Researcher: The target is a bacterial FMN hydrolase / 5-amino-6-(5-phospho-D-ribitylamino)uracil phosphatase: MIHRAVIFDLGGVVLGSPLHAIAAYERELGIAEGFVNRRVAESGAQGAWARLERGELEMERFFREFESECATAGAAIDAREMFERMSEATLPRPEMIEAIRRIRGSGLRAAALTNNWVSEGEPARELAPLFDVFIESSVVGLRKPDPRIYRLACERLGVEPPEAAFLDDIGSNLKAARALGMATIKVVDPGQALRELERLLGLRLLG

The starting nanobody, numbered sequentially along its chain, is: QVQLVESGGGLVQPGRSLRLSCAASGYIASGKDNAWYRQAPGKQRELVASIIGSRFIIYADSVKGRFTISRDNGKNTVYLQMNSLKPEDTAVYYCNVYAGKYWGQGTQVTVSS

Co-folded model of the target and the binder:
């Protein structure tokens, strides 16, 4: 298959992962590792986190609702504090940014596809100039792994899903992309992901 | 049509400073991806510095603390302030915009005794 586009997640891919910050917060509070991620997964599409990512909740209401969900599940958390820590962990990854430039410089297109929320001074939006297409779940009202947000990304890129590669660090998001026929790369670290992407695209992206 | 014109290069002694300018036309630099690259003879072009949007600034390790990228929105111009220049900074310097799509013609910087 000849790929014409690459679709990137931001957090944990182009930016540092918020997941490490969540885990550190859980350890500090003495709650079970993975508690927050399990809470989000178990609440599903109707939970506070999913609604925040679709732009359906304001941050203050989200904090109260998510804290209530966690309390019902057995842990008291300070959601505002946790989100501040997540924000502080999201530093740009220079090797990923340079790879995006090389991809676009070669004539391929690049998109960002991020599950996010509306916040003051949104730092991820500063990356929009790197991409041909920049899709935010909170803006479009759809979130990964809903197949519709992947199709929207492909439509805006002018490609069919099998012509796109998709990079993310979350397994369920990758599974949804594979179901649409995209090539997928799970990001563990930038070097590993970029070596796989080089093989897929036939481009030099590292060094 | 996008045009980029670099200026400010020259011959200088080690330890001195230069300020490079990239004047853009047909493209608004404010809030965009703007970068400086350099290429020494016989070597591949390498990133020196970039400013992405208003917040994300990236420097090559070899220039951190010595070089500063900036943007003047009123003049639609991107700058590279190069302090404490070393012979290994000798190269043609290129500005780049629109994530790798548009390049200037380059300006020579030579750092020699």
């Amino acid at each position: 298959m000849i790929h014409r586009a690459v679709i990137f997640d931001l957090g944990g891919v182009v930016l540092g992962s918020p997941l490490h910050a969540i885990a550190a917060y859980e350890r500090e509070l003495g709650i079970a590792e993975g508690f927050v991620n399990r809470r989000v997964a178990e609440s599903g599409a109707q939970g506070a986190w999913a609604r925040l990512e679709r732009g359906e909740l304001e941050m203050e209401r989200f904090f109260r609702e998510f804290e209530s969900e966690c309390a019902t599940a057995g842990a008291a958390i300070d959601a505002r504090e946790m989100f501040e820590r997540m924000s502080e962990a999201t530093l740009p990854r220079p090797e990923m940014i340079e790879a995006i430039r090389r991809i676009r410089g070669s004539g391929l297109r690049a998109a960002a596809l991020t599950n996010n929320w509306v916040s003051e001074g949104e730092p991820a939006r500063e990356l929009a100039p790197l991409f041909d297409v920049f899709i935010e779940s909170s803006v479009v009202g759809l979130r990964k792994p809903d197949p519709r947000i992947y199709r929207l990304a492909c439509e805006r890129l002018g490609v069919e899903p099998p012509e796109a590669a998709f990079l993310d660090d979350i397994g369920s998001n990758l599974k949804a992309a594979r179901a649409l026929g995209m090539a997928t790369i799970k990001v563990v670290d930038p070097g590993q992901a970029l070596r796989e992407l080089e093989r897929l695209l036939g481009l030099r992206l590292l060094g | 049509q996008v045009q980029l014109v670099e200026s400010g290069g020259g011959l200088v002694q080690p330890g001195r400073s230069l300020r490079l300018s990239c004047a853009a036309s047909g493209y608004i630099a404010s809030g965009k991806d703007n970068a400086w690259y350099r290429q020494a003879p016989g070597k591949q072009r390498e990133l020196v510095a970039s400013i992405i949007g208003s917040r994300f600034i990236i420097y090559a390790d070899s220039v951190k603390g010595r070089f500063t990228i900036s943007r003047d929105n009123g003049k639609n111009t991107v700058y590279l302030q190069m302090n404490s220049l070393k012979p290994e900074d000798t190269a043609v310097y290129y500005c780049n915009v629109y994530a790798g799509k548009y390049w200037g013609q380059g300006t020579q910087v030579t750092v020699s005794s």

Modeller: Every structure and effect on binding here is predicted, not measured.

Researcher: What happens with S50G and I52A, both in the nanobody's CDR2?

Modeller: The pair is computed to be strongly unfavorable. Binder S50 originally hydrogen-bonds to target R101, while binder I52 rests against the target's hydrophobic I97, L127 and L130. The mutant has no reliable pose, but shorter side chains probably sacrifice both interactions. The starting design remains our template, the best design so far.

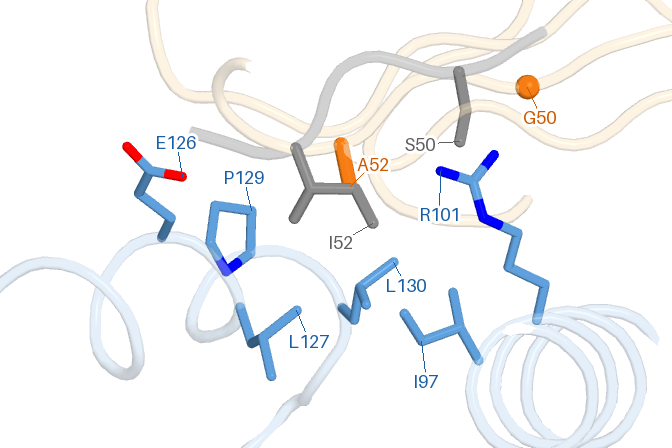
S50G and I52A near target I97, R101, L127 and L130, with old side chains gray, new ones orange and target residues blue. Only one of the repeated predictions is pictured each time, with dashes for its possible hydrogen bonds; the text follows the consensus of the predictions, so the two can differ.

Researcher: And I52N with S54H, in the same loop?

Modeller: This mutant is computed to be unfavorable, so the template stands. Its placement is uncertain. Polar asparagine presumably suits the hydrophobic patch poorly, and histidine may disrupt binder S54's hydrogen bonding to target E126.

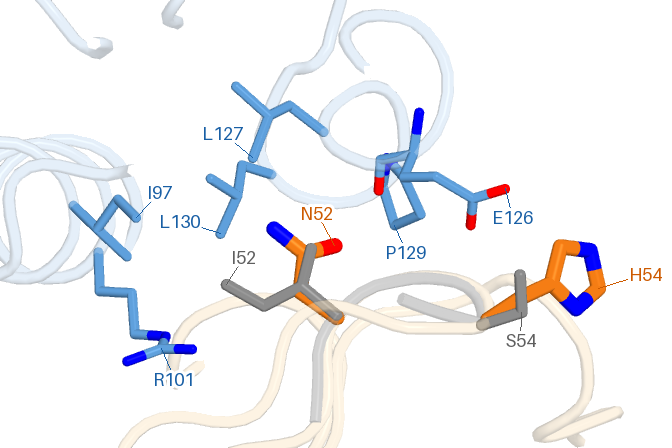
I52N and S54H overlaid on the template's pose, near target I97, E126, L127 and L130.

Researcher: What about F56Y in CDR2 with Y98D in CDR3?

Modeller: Together they are computed to be strongly favorable, and both enter the template. Binder Y98 only grazes target R104, whereas aspartate forms a salt bridge with it. Binder F56 lies against target P92, P123, E126 and L127, but tyrosine keeps only P92, and binder R55 also loses target P123. The charge pairing plausibly drives the gain, though neither replacement is tested alone.

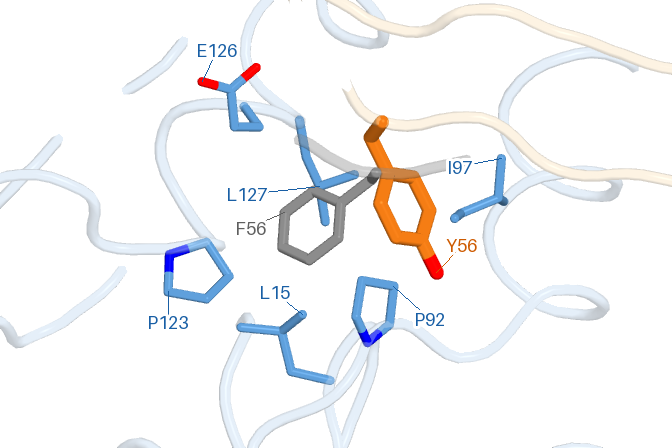
F56Y beside target P92, P123, E126 and L127.

Researcher: How do I57T in CDR2 and K101I in CDR3 fare?

Modeller: They are computed to be favorable and are carried forward. Binder position 57 has no steady target contact either way. Binder K101 lies against target R104, bringing positive charges together. Isoleucine keeps that packing without the repulsion, which may explain the pair's advantage.

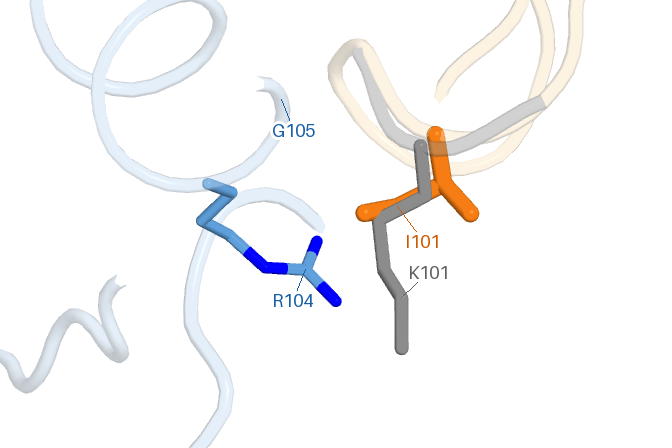
K101I beside target R104 and G105.

Researcher: Suppose K32F in CDR1 accompanies S50E.

Modeller: That is computed to be strongly unfavorable. In the template, binder K32 brushes target P129 and binder S50 hydrogen-bonds to target R101. Glutamate might be too long there despite its complementary charge, but without a trustworthy pose that is conjecture.

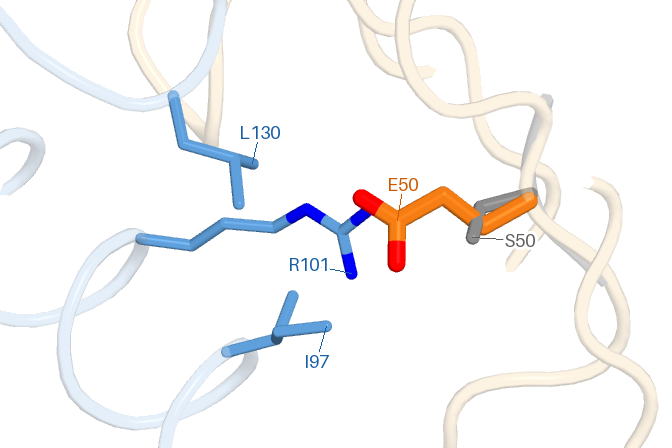
S50E overlaid on the template's pose, near target I97, R101 and L130.

Researcher: What do G31T and K32W do in CDR1?

Modeller: Their effect is computed to be unfavorable. Both positions only skim target P129 before and after, and binder Y56 gains packing against target E126. These contacts don't explain the decline.

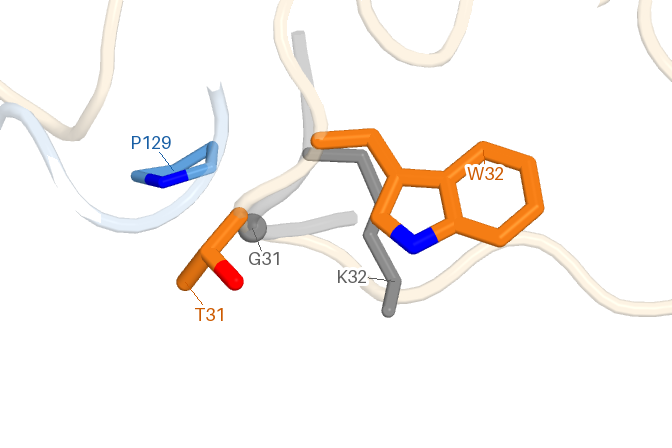
G31T and K32W beside target P129.

Researcher: And K32L and S54N, together with N96A in CDR3?

Modeller: The combination is computed to be strongly unfavorable. Leucine settles against target P129, asparagine keeps only the backbone hydrogen bond to target E126, and alanine loses a faint contact with target R101. Binder R55, Y56 and I58 gain packing, but binder D98 loses its salt bridge and backbone hydrogen bond to target R104, and binder A99 leaves target L130. Those losses seem to outweigh the added packing.

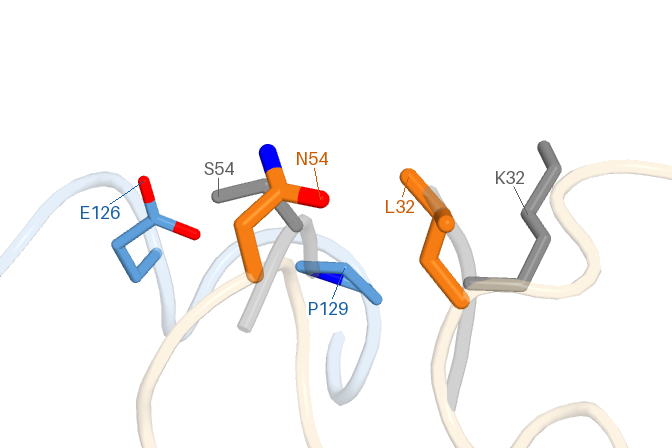
S54N and K32L beside target E126 and P129.

Researcher: How about I28T and A29L in CDR1, with I58F in CDR2?

Modeller: This mutant is computed to be favorable and becomes the template. Neither CDR1 position touches the target steadily, before or after. Where binder I58 only grazes target P94 and I97, phenylalanine packs against both and reaches target P92. Binder Y56 also gains target E126. The broad ring probably covers this nonpolar surface better, although its contribution isn't isolated.

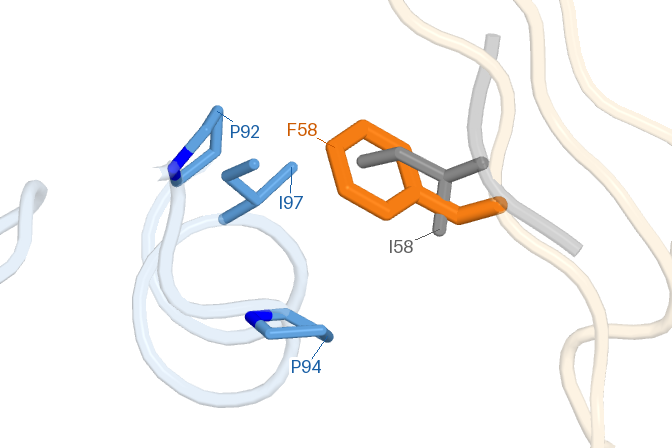
I58F beside target P92, P94 and I97.

Researcher: What follows from G53Y and R55L in CDR2, plus A99Y in CDR3?

Modeller: They are computed to be strongly unfavorable. The nanobody sits differently, and both CDR2 positions lose touch with target E126. Binder A99 nestles against target R104 and L130, whereas tyrosine meets target G16, L91 and R93, with hydrogen bonds to L91's backbone and to E95. The original site may lack room for the added bulk.

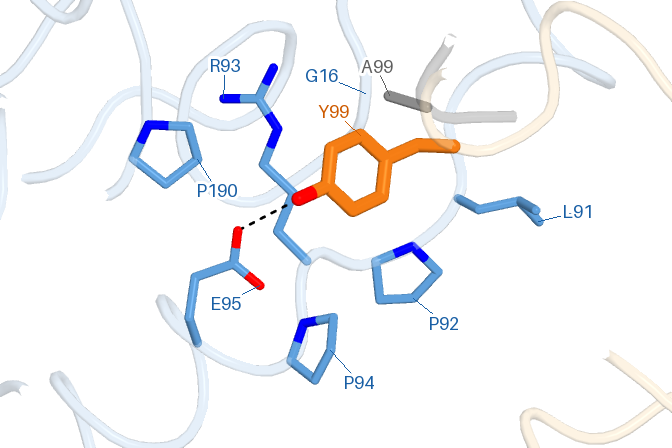
A99Y near target G16, L91, R93 and E95, with the template overlaid on the mutant's pose.

Researcher: And K32D with I101Q?

Modeller: That pairing is computed to be unfavorable. Binder position 32 still skims target P129. Glutamine retains the packing against target R104 and adds a hydrogen bond to its backbone, while binder A99 gains contact with target R101. Nothing in these contacts accounts for the result.

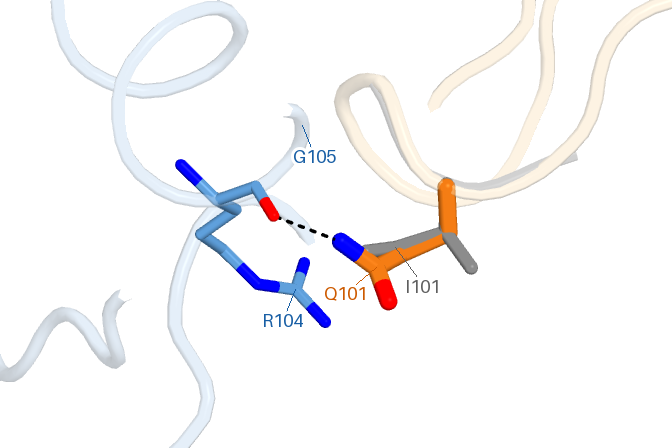
I101Q beside target R104 and G105.

Researcher: What about D98L and A99V in CDR3?

Modeller: These replacements are computed to be strongly unfavorable. No dependable pose emerges, but leucine cannot reproduce aspartate's salt bridge to target R104, and valine may crowd alanine's place beside target R104 and L130.

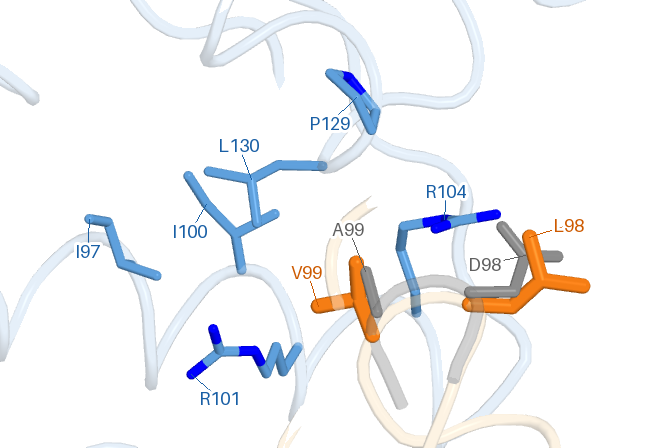
D98L and A99V overlaid on the template's pose, near target R101, R104 and L130.

Researcher: How does S54R with A99I compare with the template?

Modeller: It is computed to be strongly unfavorable. The mutant cannot be placed with confidence. Arginine could attract target E126 yet be too long to preserve serine's hydrogen bonds, and isoleucine again puts bulk where alanine seems to fit closely.

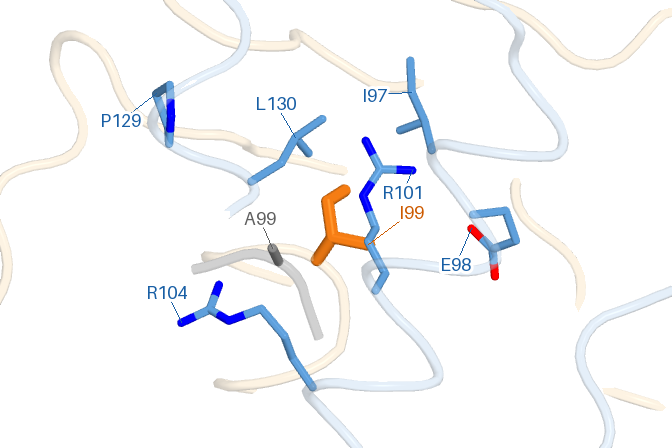
A99I overlaid on the template's pose, near target R101, R104 and L130.

Researcher: And D98A with I101R?

Modeller: The outcome is computed to be strongly unfavorable. Alanine barely reaches target R104, losing aspartate's salt bridge and backbone hydrogen bond. The new arginine pairs with target D132 and hydrogen-bonds to the backbone of target R104, but also returns positive charge beside that residue. Its new bonds apparently cannot compensate.

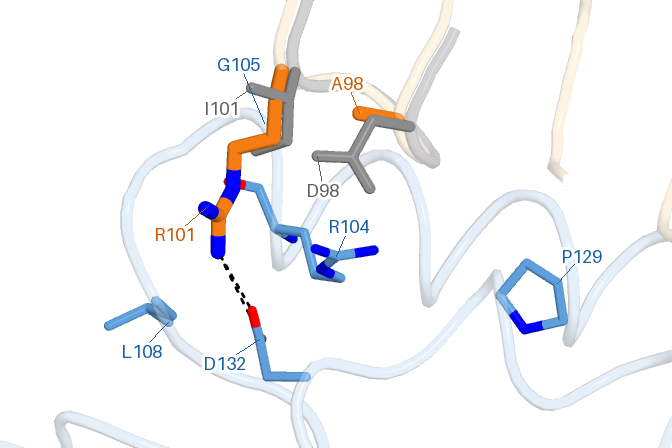
D98A and I101R beside target R104, G105 and D132.

Researcher: What happens with D98T and G100S in CDR3?

Modeller: Together they are computed to be strongly unfavorable. Binder G100 lightly touches target R101 and G105 in the template, but the mutant's contacts are uncertain. Threonine lacks the charge to pair with target R104, and serine may restrict the loop's shape.

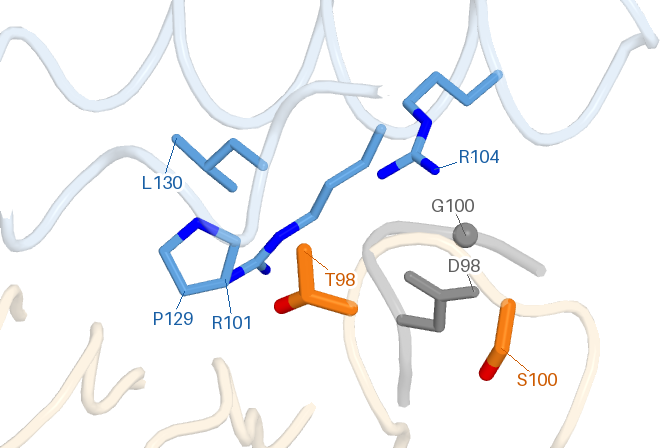
D98T and G100S near target R101, R104 and L130.

Researcher: And K32S and D33G in CDR1, with S50T?

Modeller: This set is computed to be strongly unfavorable. In the template, binder K32 brushes target P129, while binder D33 forms a salt bridge with target R101 and leans on target L130. The mutant has no reliable pose, but glycine cannot make that bridge, and threonine may disturb binder S50's hydrogen bond to the same arginine.

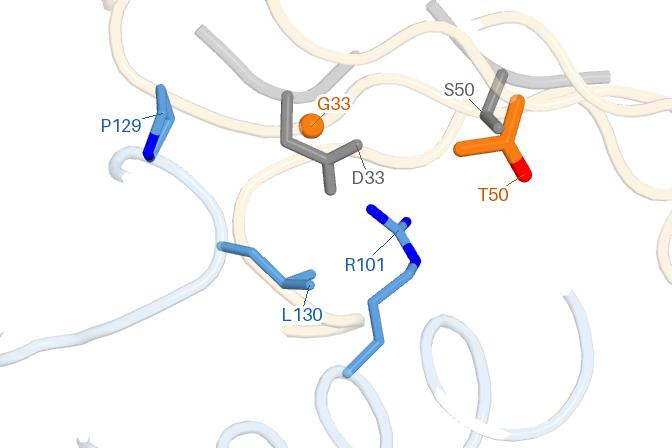
D33G and S50T near target R101, P129 and L130.

Researcher: Which design comes out best overall?

Modeller: The template carrying I28T, A29L, F56Y, I57T, I58F, Y98D and K101I is computed to be strongly favorable relative to the start, with a confidently predicted interface: QVQLVESGGGLVQPGRSLRLSCAASGYTLSGKDNAWYRQAPGKQRELVASIIGSRYTFYADSVKGRFTISRDNGKNTVYLQMNSLKPEDTAVYYCNVDAGIYWGQGTQVTVSS

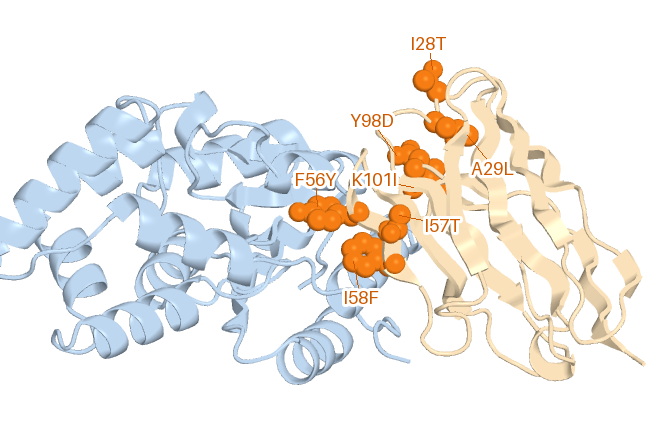
The final complex, with the target pale blue, the binder pale orange and side chains that differ from the start as orange spheres.

Researcher: What does this target want from a binder?

Modeller: The predictions favor acidic partners for its arginines: binder D33, supported by S50, for target R101, and binder D98 for target R104. They also favor keeping the hydrogen bonds from binder S54 to target E126 and from framework Y37 to target E98. Hydrophobic or aromatic side chains at binder 52, 56 and 58 cover target P92, P94, I97, L127 and L130, while a small alanine at binder 99 and a nonpolar isoleucine at binder 101 flank target R104.

Because the replacements come in groups, these individual preferences are inferences. The predictions argue against removing either aspartate, replacing either serine, shrinking binder 52 or making it polar, enlarging binder 99, or placing positive charge beside target R104.